The starting design was a nanobody (VHH) modelled against a GSKIP domain-containing protein from Tricholomatineae, lying across a largely helical surface. All structures and binding outcomes here were estimated by computation, and none has been measured.

Target: MCSSDSPTHFFADELRRALAEQSFGLQTFHITTTENLHAKASATLLEGDEITISLTIRGYSVESNKPTVLSNLDDTVFESVENLLQSVSPKYEMKRHERWVRKLEGLLSVE

Starting nanobody: QVQLVESGGGSVQPGGSLRLSCVVSGYGFRILRMGWFRQVPGKGLEWVSGINTLGAIPYYADSVKGRFTISQDNAKNTVYLQMNSLKPEDTAMYYCAAEIYDYETGRNKDYWGKGTQVTVSS

The predicted pose of the binder on its target:
């Protein structure tokens, strides 16, 4: 694993890692902005819509050229990319729900 | 510190009803989803029903669809499972589970309750 703590690429490395972990719930993504204190990625949702995800010290946020996809979310800052995707993508949420159930049913029967 | 506490289990005749509750207590978290799982002795865990807290989207296993209804009260961090038309095969220990976002660690974590017994018998 490359160091994601490099000062000049920290946010881009973290954004890339976080989105890669969510690839089960996305069509595609790619990093579009790599700055010292700010990174952006373009992500295509399973619904087909494209959004821009920003990461700063404040957290994750969403930008879009299609306001109807992001109604009431333009100024919201999310603690994780998972929370962001859950809020904007019903198909992501369905896939994540299925994975959560499968994970928990896969545990040994413990009491 | 997060704790889940189930209540509402008990014994009932076939065709009867019970309402389970699960309260999430603690601080420093946001609930992402909650669900109910059950276990019959000698068998694995079986998912029963779940709900995503942001969109209040309910999900049901085929074996309970039409008989069970999940609902939530976000102000009280509580989820309910209304179980109607109960059958002997619904007899199990019922566990509440939650996926939460932990503000301190910045990570999602799963939590379970200790379970509440449901017994359906003639």

Numbering is sequential along each chain, not by an antibody scheme. The binder's framework residues F37, W47 and W112 lay against the target helix bearing W100 and L104. Binder R30, R33, E99 and D110 formed salt bridges with target E79, E93, R96 and K103, respectively. Each mutant was made from, and compared with, the best design so far.

L32→F + A97→G + E99→D + Y101→S was flagged for a large predicted loss of affinity. No reliable pose emerged. Binder L32 in CDR1 had only grazed the target, but in CDR3, A97 and E99 had rested on the target's W100, and Y101 had hydrogen-bonded to the backbone of its E79. Shrinking all three may have removed too much support.

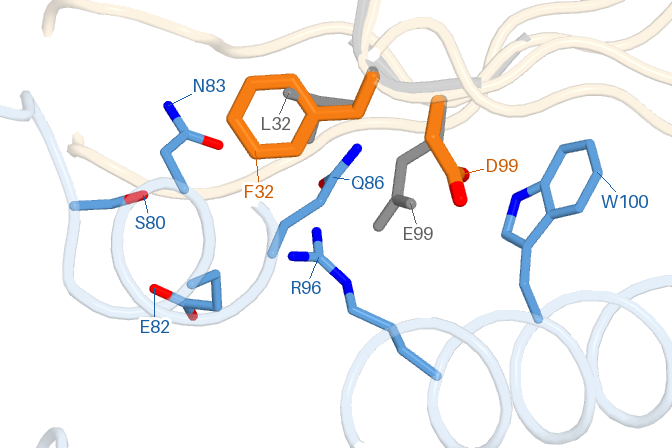
L32→F and E99→D overlaid on the earlier pose near target Q86, R96 and W100, with old side chains gray, new ones orange and target residues blue. The close-ups each come from a single predicted structure, whose polar contacts are dashed; some don't hold up in repeat predictions, and the text doesn't count them.

For R30→D + N52→L, the computed call was worse. In CDR1, the new aspartate hardly reached the target's E79, with which arginine had paired. In CDR2, leucine still lay against the target's E93 but could not hydrogen-bond as asparagine had. Both replacements plausibly suited these acidic partners less well.

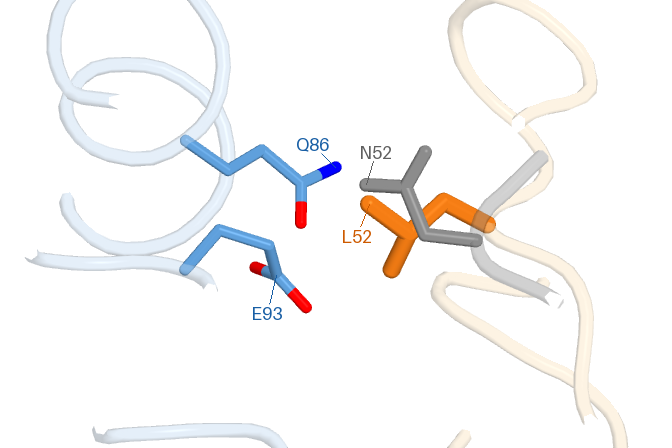
N52→L beside target Q86 and E93.

With G35→T + N52→G, the binder was predicted to bind much less tightly. It could not be placed with confidence. Glycine at 52 had no side chain to bond with the target's E93, while threonine added bulk at a CDR1 position close to the target's W100. Either might have contributed.

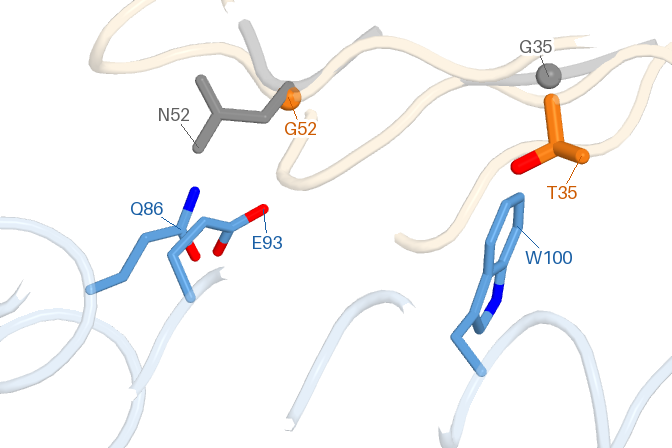
N52→G and G35→T overlaid on the earlier pose, with target Q86, E93 and W100.

The binder bearing R33→A + N52→P + Y103→L + K109→Q was expected to stick worse than the best design so far. Its pose was uncertain. Binder R33 in CDR1 and N52 had both bonded to the target's E93, which alanine and proline side chains cannot do. In CDR3, Y103 had leaned on the target's E79, whereas K109 had no stable partner.

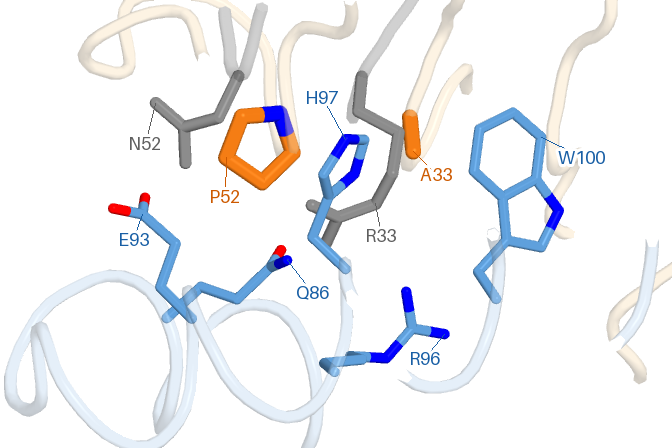
R33→A and N52→P near target E93, R96 and W100.

R33→P + T53→V + L54→Y + I100→V drew a flag for a predicted affinity loss. No dependable pose was found. Proline removed the charge that had paired with the target's E93 and may have strained CDR1. Tyrosine enlarged a CDR2 residue that had touched the target's Q86. Binder T53 and I100 had made no lasting contact.

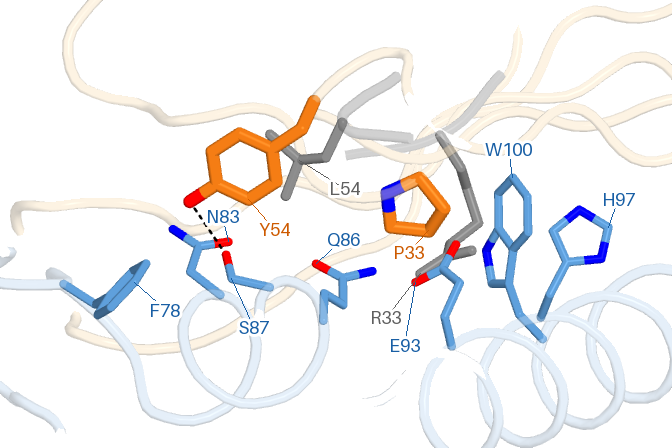
R33→P and L54→Y among target Q86, S87, E93 and W100.

On A98→S + D110→E, both in CDR3, the prediction came out worse. Serine, like alanine, only brushed the target's W100. Glutamate kept the salt bridge to the target's K103 and the contact with its L104, but lost the hydrogen bond to W100, suggesting that the shorter aspartate fitted better. Binder Y101 also stopped packing against target E79.

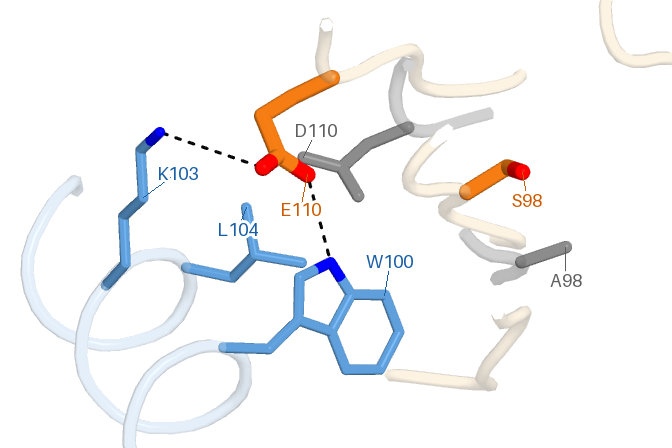
D110→E and A98→S with target W100, K103 and L104.

With L32→G + R33→K + L54→F + A98→L, the modelled binder appeared to hold the target less tightly. The pose was too doubtful to read new contacts. Lysine kept the charge at 33 but lacked arginine's flat tip, which may have suited the target's E93 and W100. Positions 54 and 98 also grew beside the target's Q86 and W100, so the cause remained open.

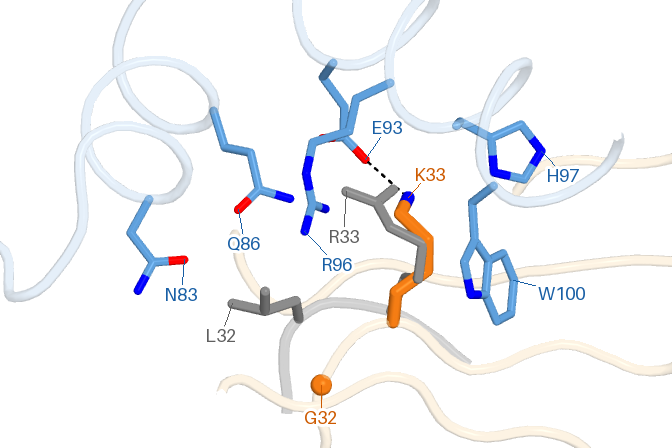
R33→K and L32→G near target Q86, E93 and W100.

The mutant with L32→T + Y59→S + N108→W + D110→M was predicted to stick far worse than the best design so far. It had no convincing pose. Methionine could not reproduce the polar bonds from binder D110 to the target's W100 and K103, and serine removed the CDR2 ring resting on its H97. Tryptophan added bulk where binder N108 had skimmed target E82 and R96.

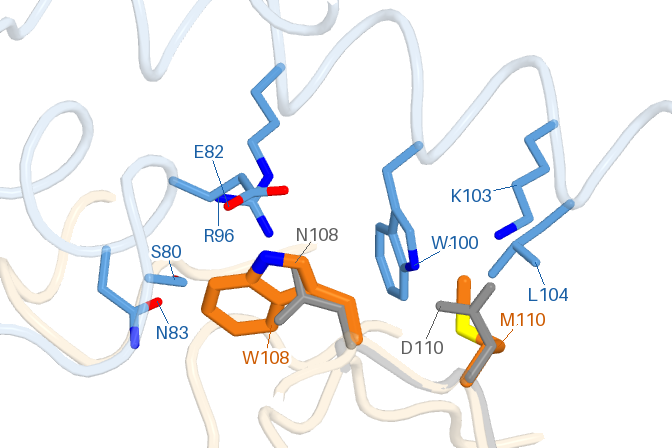
D110→M and N108→W overlaid on the earlier pose, with target E82, R96, W100 and K103.

L54→G + E99→D was flagged as a computed loss in affinity. Glycine gave up leucine's contact with the target's Q86. Aspartate still touched the target's W100 but no longer paired with its R96, presumably for lack of reach. Binder Y101 also lost its packing on target E79.

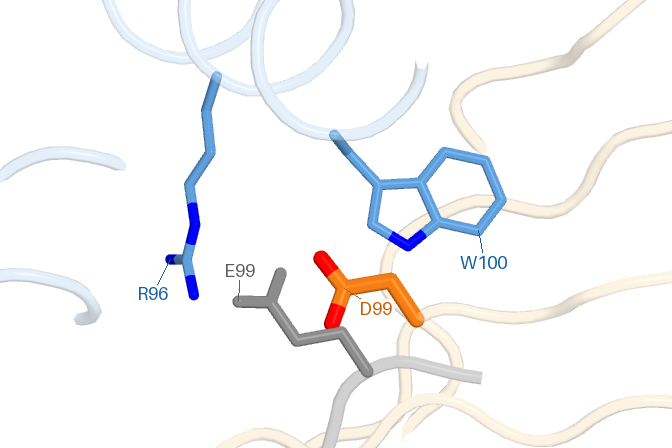
E99→D beside target R96 and W100.

R33→H + E99→L received a predicted call of worse. Its placement was unreliable. The old side chains had formed salt bridges with the target's E93 and R96, and neither a mostly neutral histidine nor a leucine was likely to sustain them.

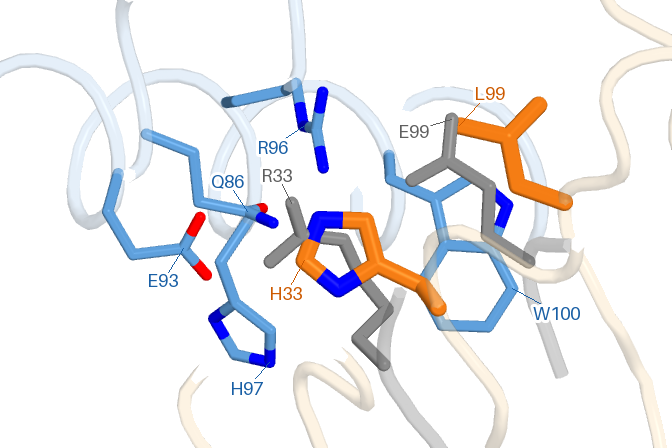
R33→H and E99→L near target E93, R96 and W100.

With N52→S + G55→W, the binder was predicted to bind more tightly. Glycine 55 in CDR2 had made no stable contact. Tryptophan spread over the target's V88, S89, P90 and E93 and hydrogen-bonded to the backbone of its Q86. Serine stayed against E93 without asparagine's hydrogen bond, and binder F37 lost touch with target W100. The newly covered surface probably outweighed these losses, though neither replacement was tested alone. Both were carried forward in the new best design so far.

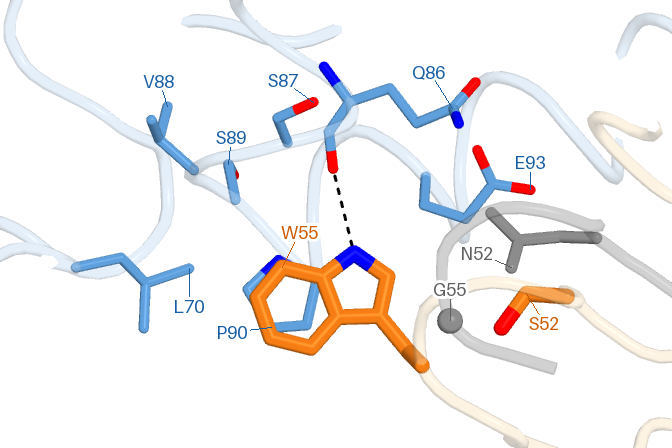
G55→W and N52→S with target Q86, V88, S89, P90 and E93.

The binder carrying L32→R + G35→K + L54→I + Y101→D was expected to stick much worse than the best design so far. No trustworthy pose resulted. Lysine may have crowded the target's W100, and aspartate put a negative charge where tyrosine had lain against its acidic E79. The other replacements sat near the target's Q86, and their share was unknown.

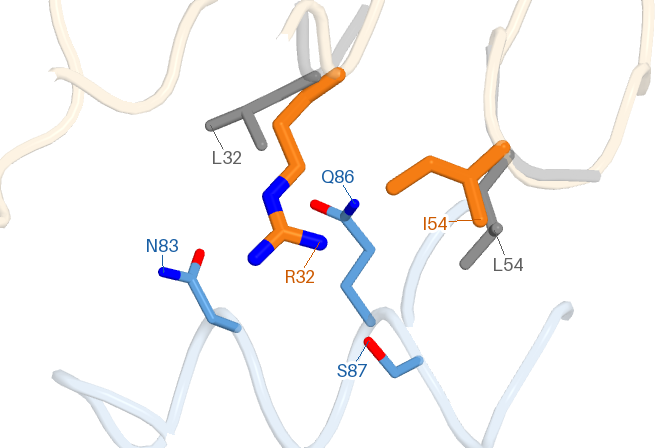
L32→R and L54→I overlaid on the earlier pose, with target N83, Q86 and S87.

L32→F + Y59→S raised a flag for lower predicted affinity. Phenylalanine settled against the target's N83 and Q86, which leucine had only grazed. Serine, however, lost tyrosine's packing on the target's M94 and scarcely reached its H97. The ring lost at 59 seems to have mattered more than the one gained at 32.

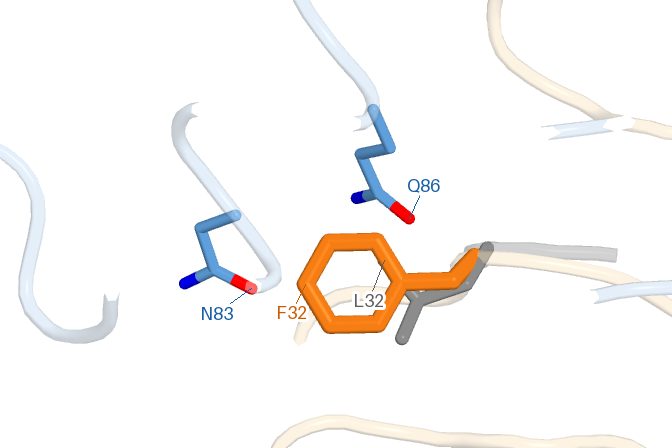
L32→F beside target N83 and Q86.

For L32→I + G35→Y + Y59→P + Y101→F, the computed call was far worse. The mutant could not be confidently positioned. Proline removed the ring covering the target's M94 and H97, and tyrosine at 35 may have found no room beside its W100. The replacements at 32 and 101 were chemically milder, but their effects could not be separated.

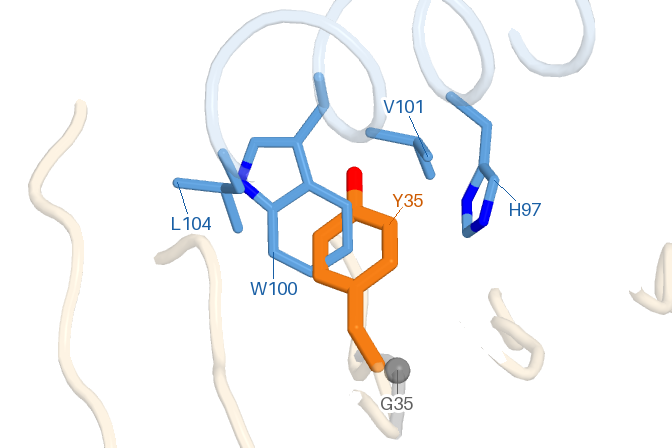
G35→Y overlaid on the earlier pose, with target H97, W100, V101 and L104.

With T53→V + L54→K + E99→A + G106→R, the binder appeared in the prediction to bind more tightly. Leucine 54 had rested on the target's Q86 and S87. Lysine kept the S87 contact, formed a salt bridge with target D74 and hydrogen-bonded to the backbone of target N72. In CDR3, arginine 106 paired with the target's E79 where glycine had offered nothing. Binder R30 also gained salt bridges to target D74 and D75, while Y101 lost its packing on E79.

Valine 53, like threonine, made no lasting contact. Alanine 99 still touched the target's W100, and the glutamate it replaced had already lost its bridge to R96 in the parent model. Matching positive charges to the target's acidic loop residues was the likeliest benefit, although no replacement was isolated. All four were kept, giving a new best design so far.

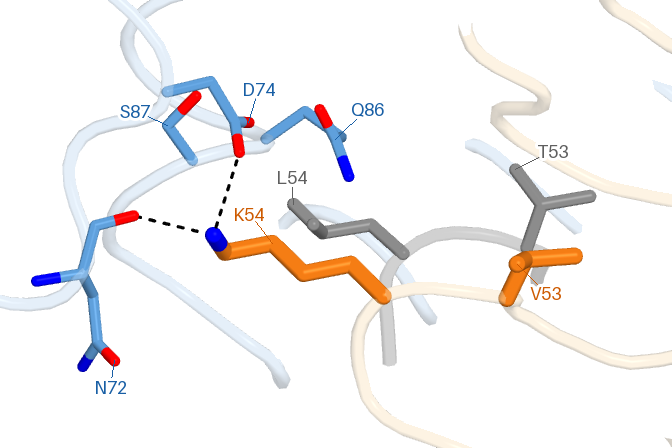
L54→K and T53→V with target N72, D74, Q86 and S87.

The binder bearing I57→F + A98→Y was predicted to stick far worse than the best design so far. In CDR2, phenylalanine lost isoleucine's contact with the target's P90. Tyrosine reached the target's W100 no better than alanine, and binder N108 lost a hydrogen bond to target N83. These changes hardly explained so large a drop.

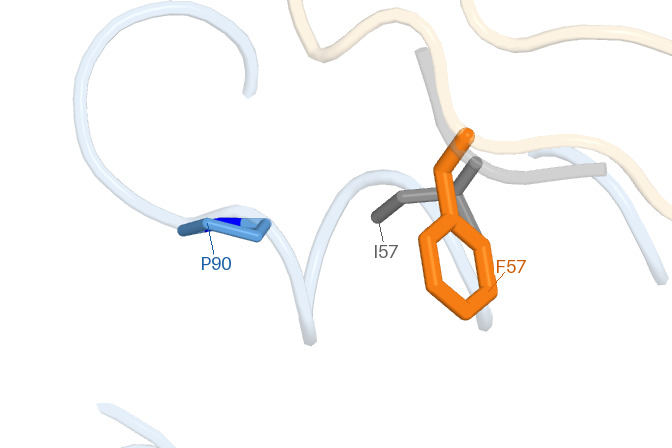
I57→F beside target P90.

R33→A + S52→P + A99→E + Y103→L was flagged for a large predicted affinity loss. Alanine retained only arginine's contact with the target's W100. Proline touched the target's E93 and H97 but lacked the hydrogen bond to E93 that serine had made in the parent model. Leucine lost tyrosine's faint touch on target D75, and binder R30 let go of D74 and D75. Glutamate 99 regained its bridge to target R96 and binder Y101 hydrogen-bonded to target E79, apparently without making up for those losses.

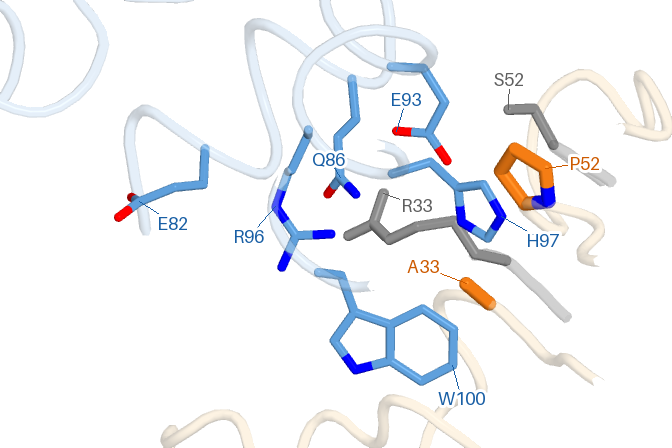
R33→A and S52→P near target E93, R96, H97 and W100.

The best design overall carried N52→S + T53→V + L54→K + G55→W + E99→A + G106→R. It was predicted to bind far better than the start, with a confidently modelled interface.

Final nanobody: QVQLVESGGGSVQPGGSLRLSCVVSGYGFRILRMGWFRQVPGKGLEWVSGISVKWAIPYYADSVKGRFTISQDNAKNTVYLQMNSLKPEDTAMYYCAAAIYDYETRRNKDYWGKGTQVTVSS

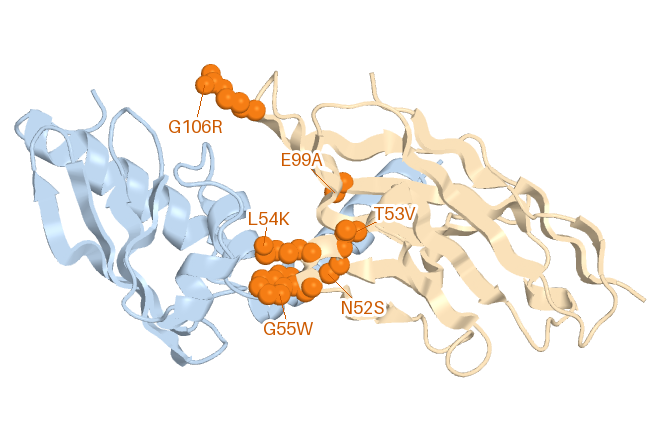
The whole final complex, with the target pale blue, the binder pale orange and side chains differing from the start as orange spheres.

The predictions favored a binder that covered the target's helix from H97 to L108 with framework residues F37, L45, W47 and W112, while D110 bonded to the target's W100 and K103. At the target's E93, they favored arginine at binder position 33 and a small polar residue at 52. Nearby, they favored tryptophan at 55 over target V88 to P90, isoleucine at 57 on P90, and tyrosine at 59 on M94 and H97. The target's acidic D74, D75 and E79 were best met by positive side chains at binder positions 30, 54 and 106.

The predictions disfavored mutants that replaced binder R33 or D110, removed the ring at 59, put acids opposite the target's E79, or enlarged G35 or A98 near its W100. A salt bridge from binder position 99 appeared dispensable. Because every mutant combined replacements, these preferences remain inferences about individual positions.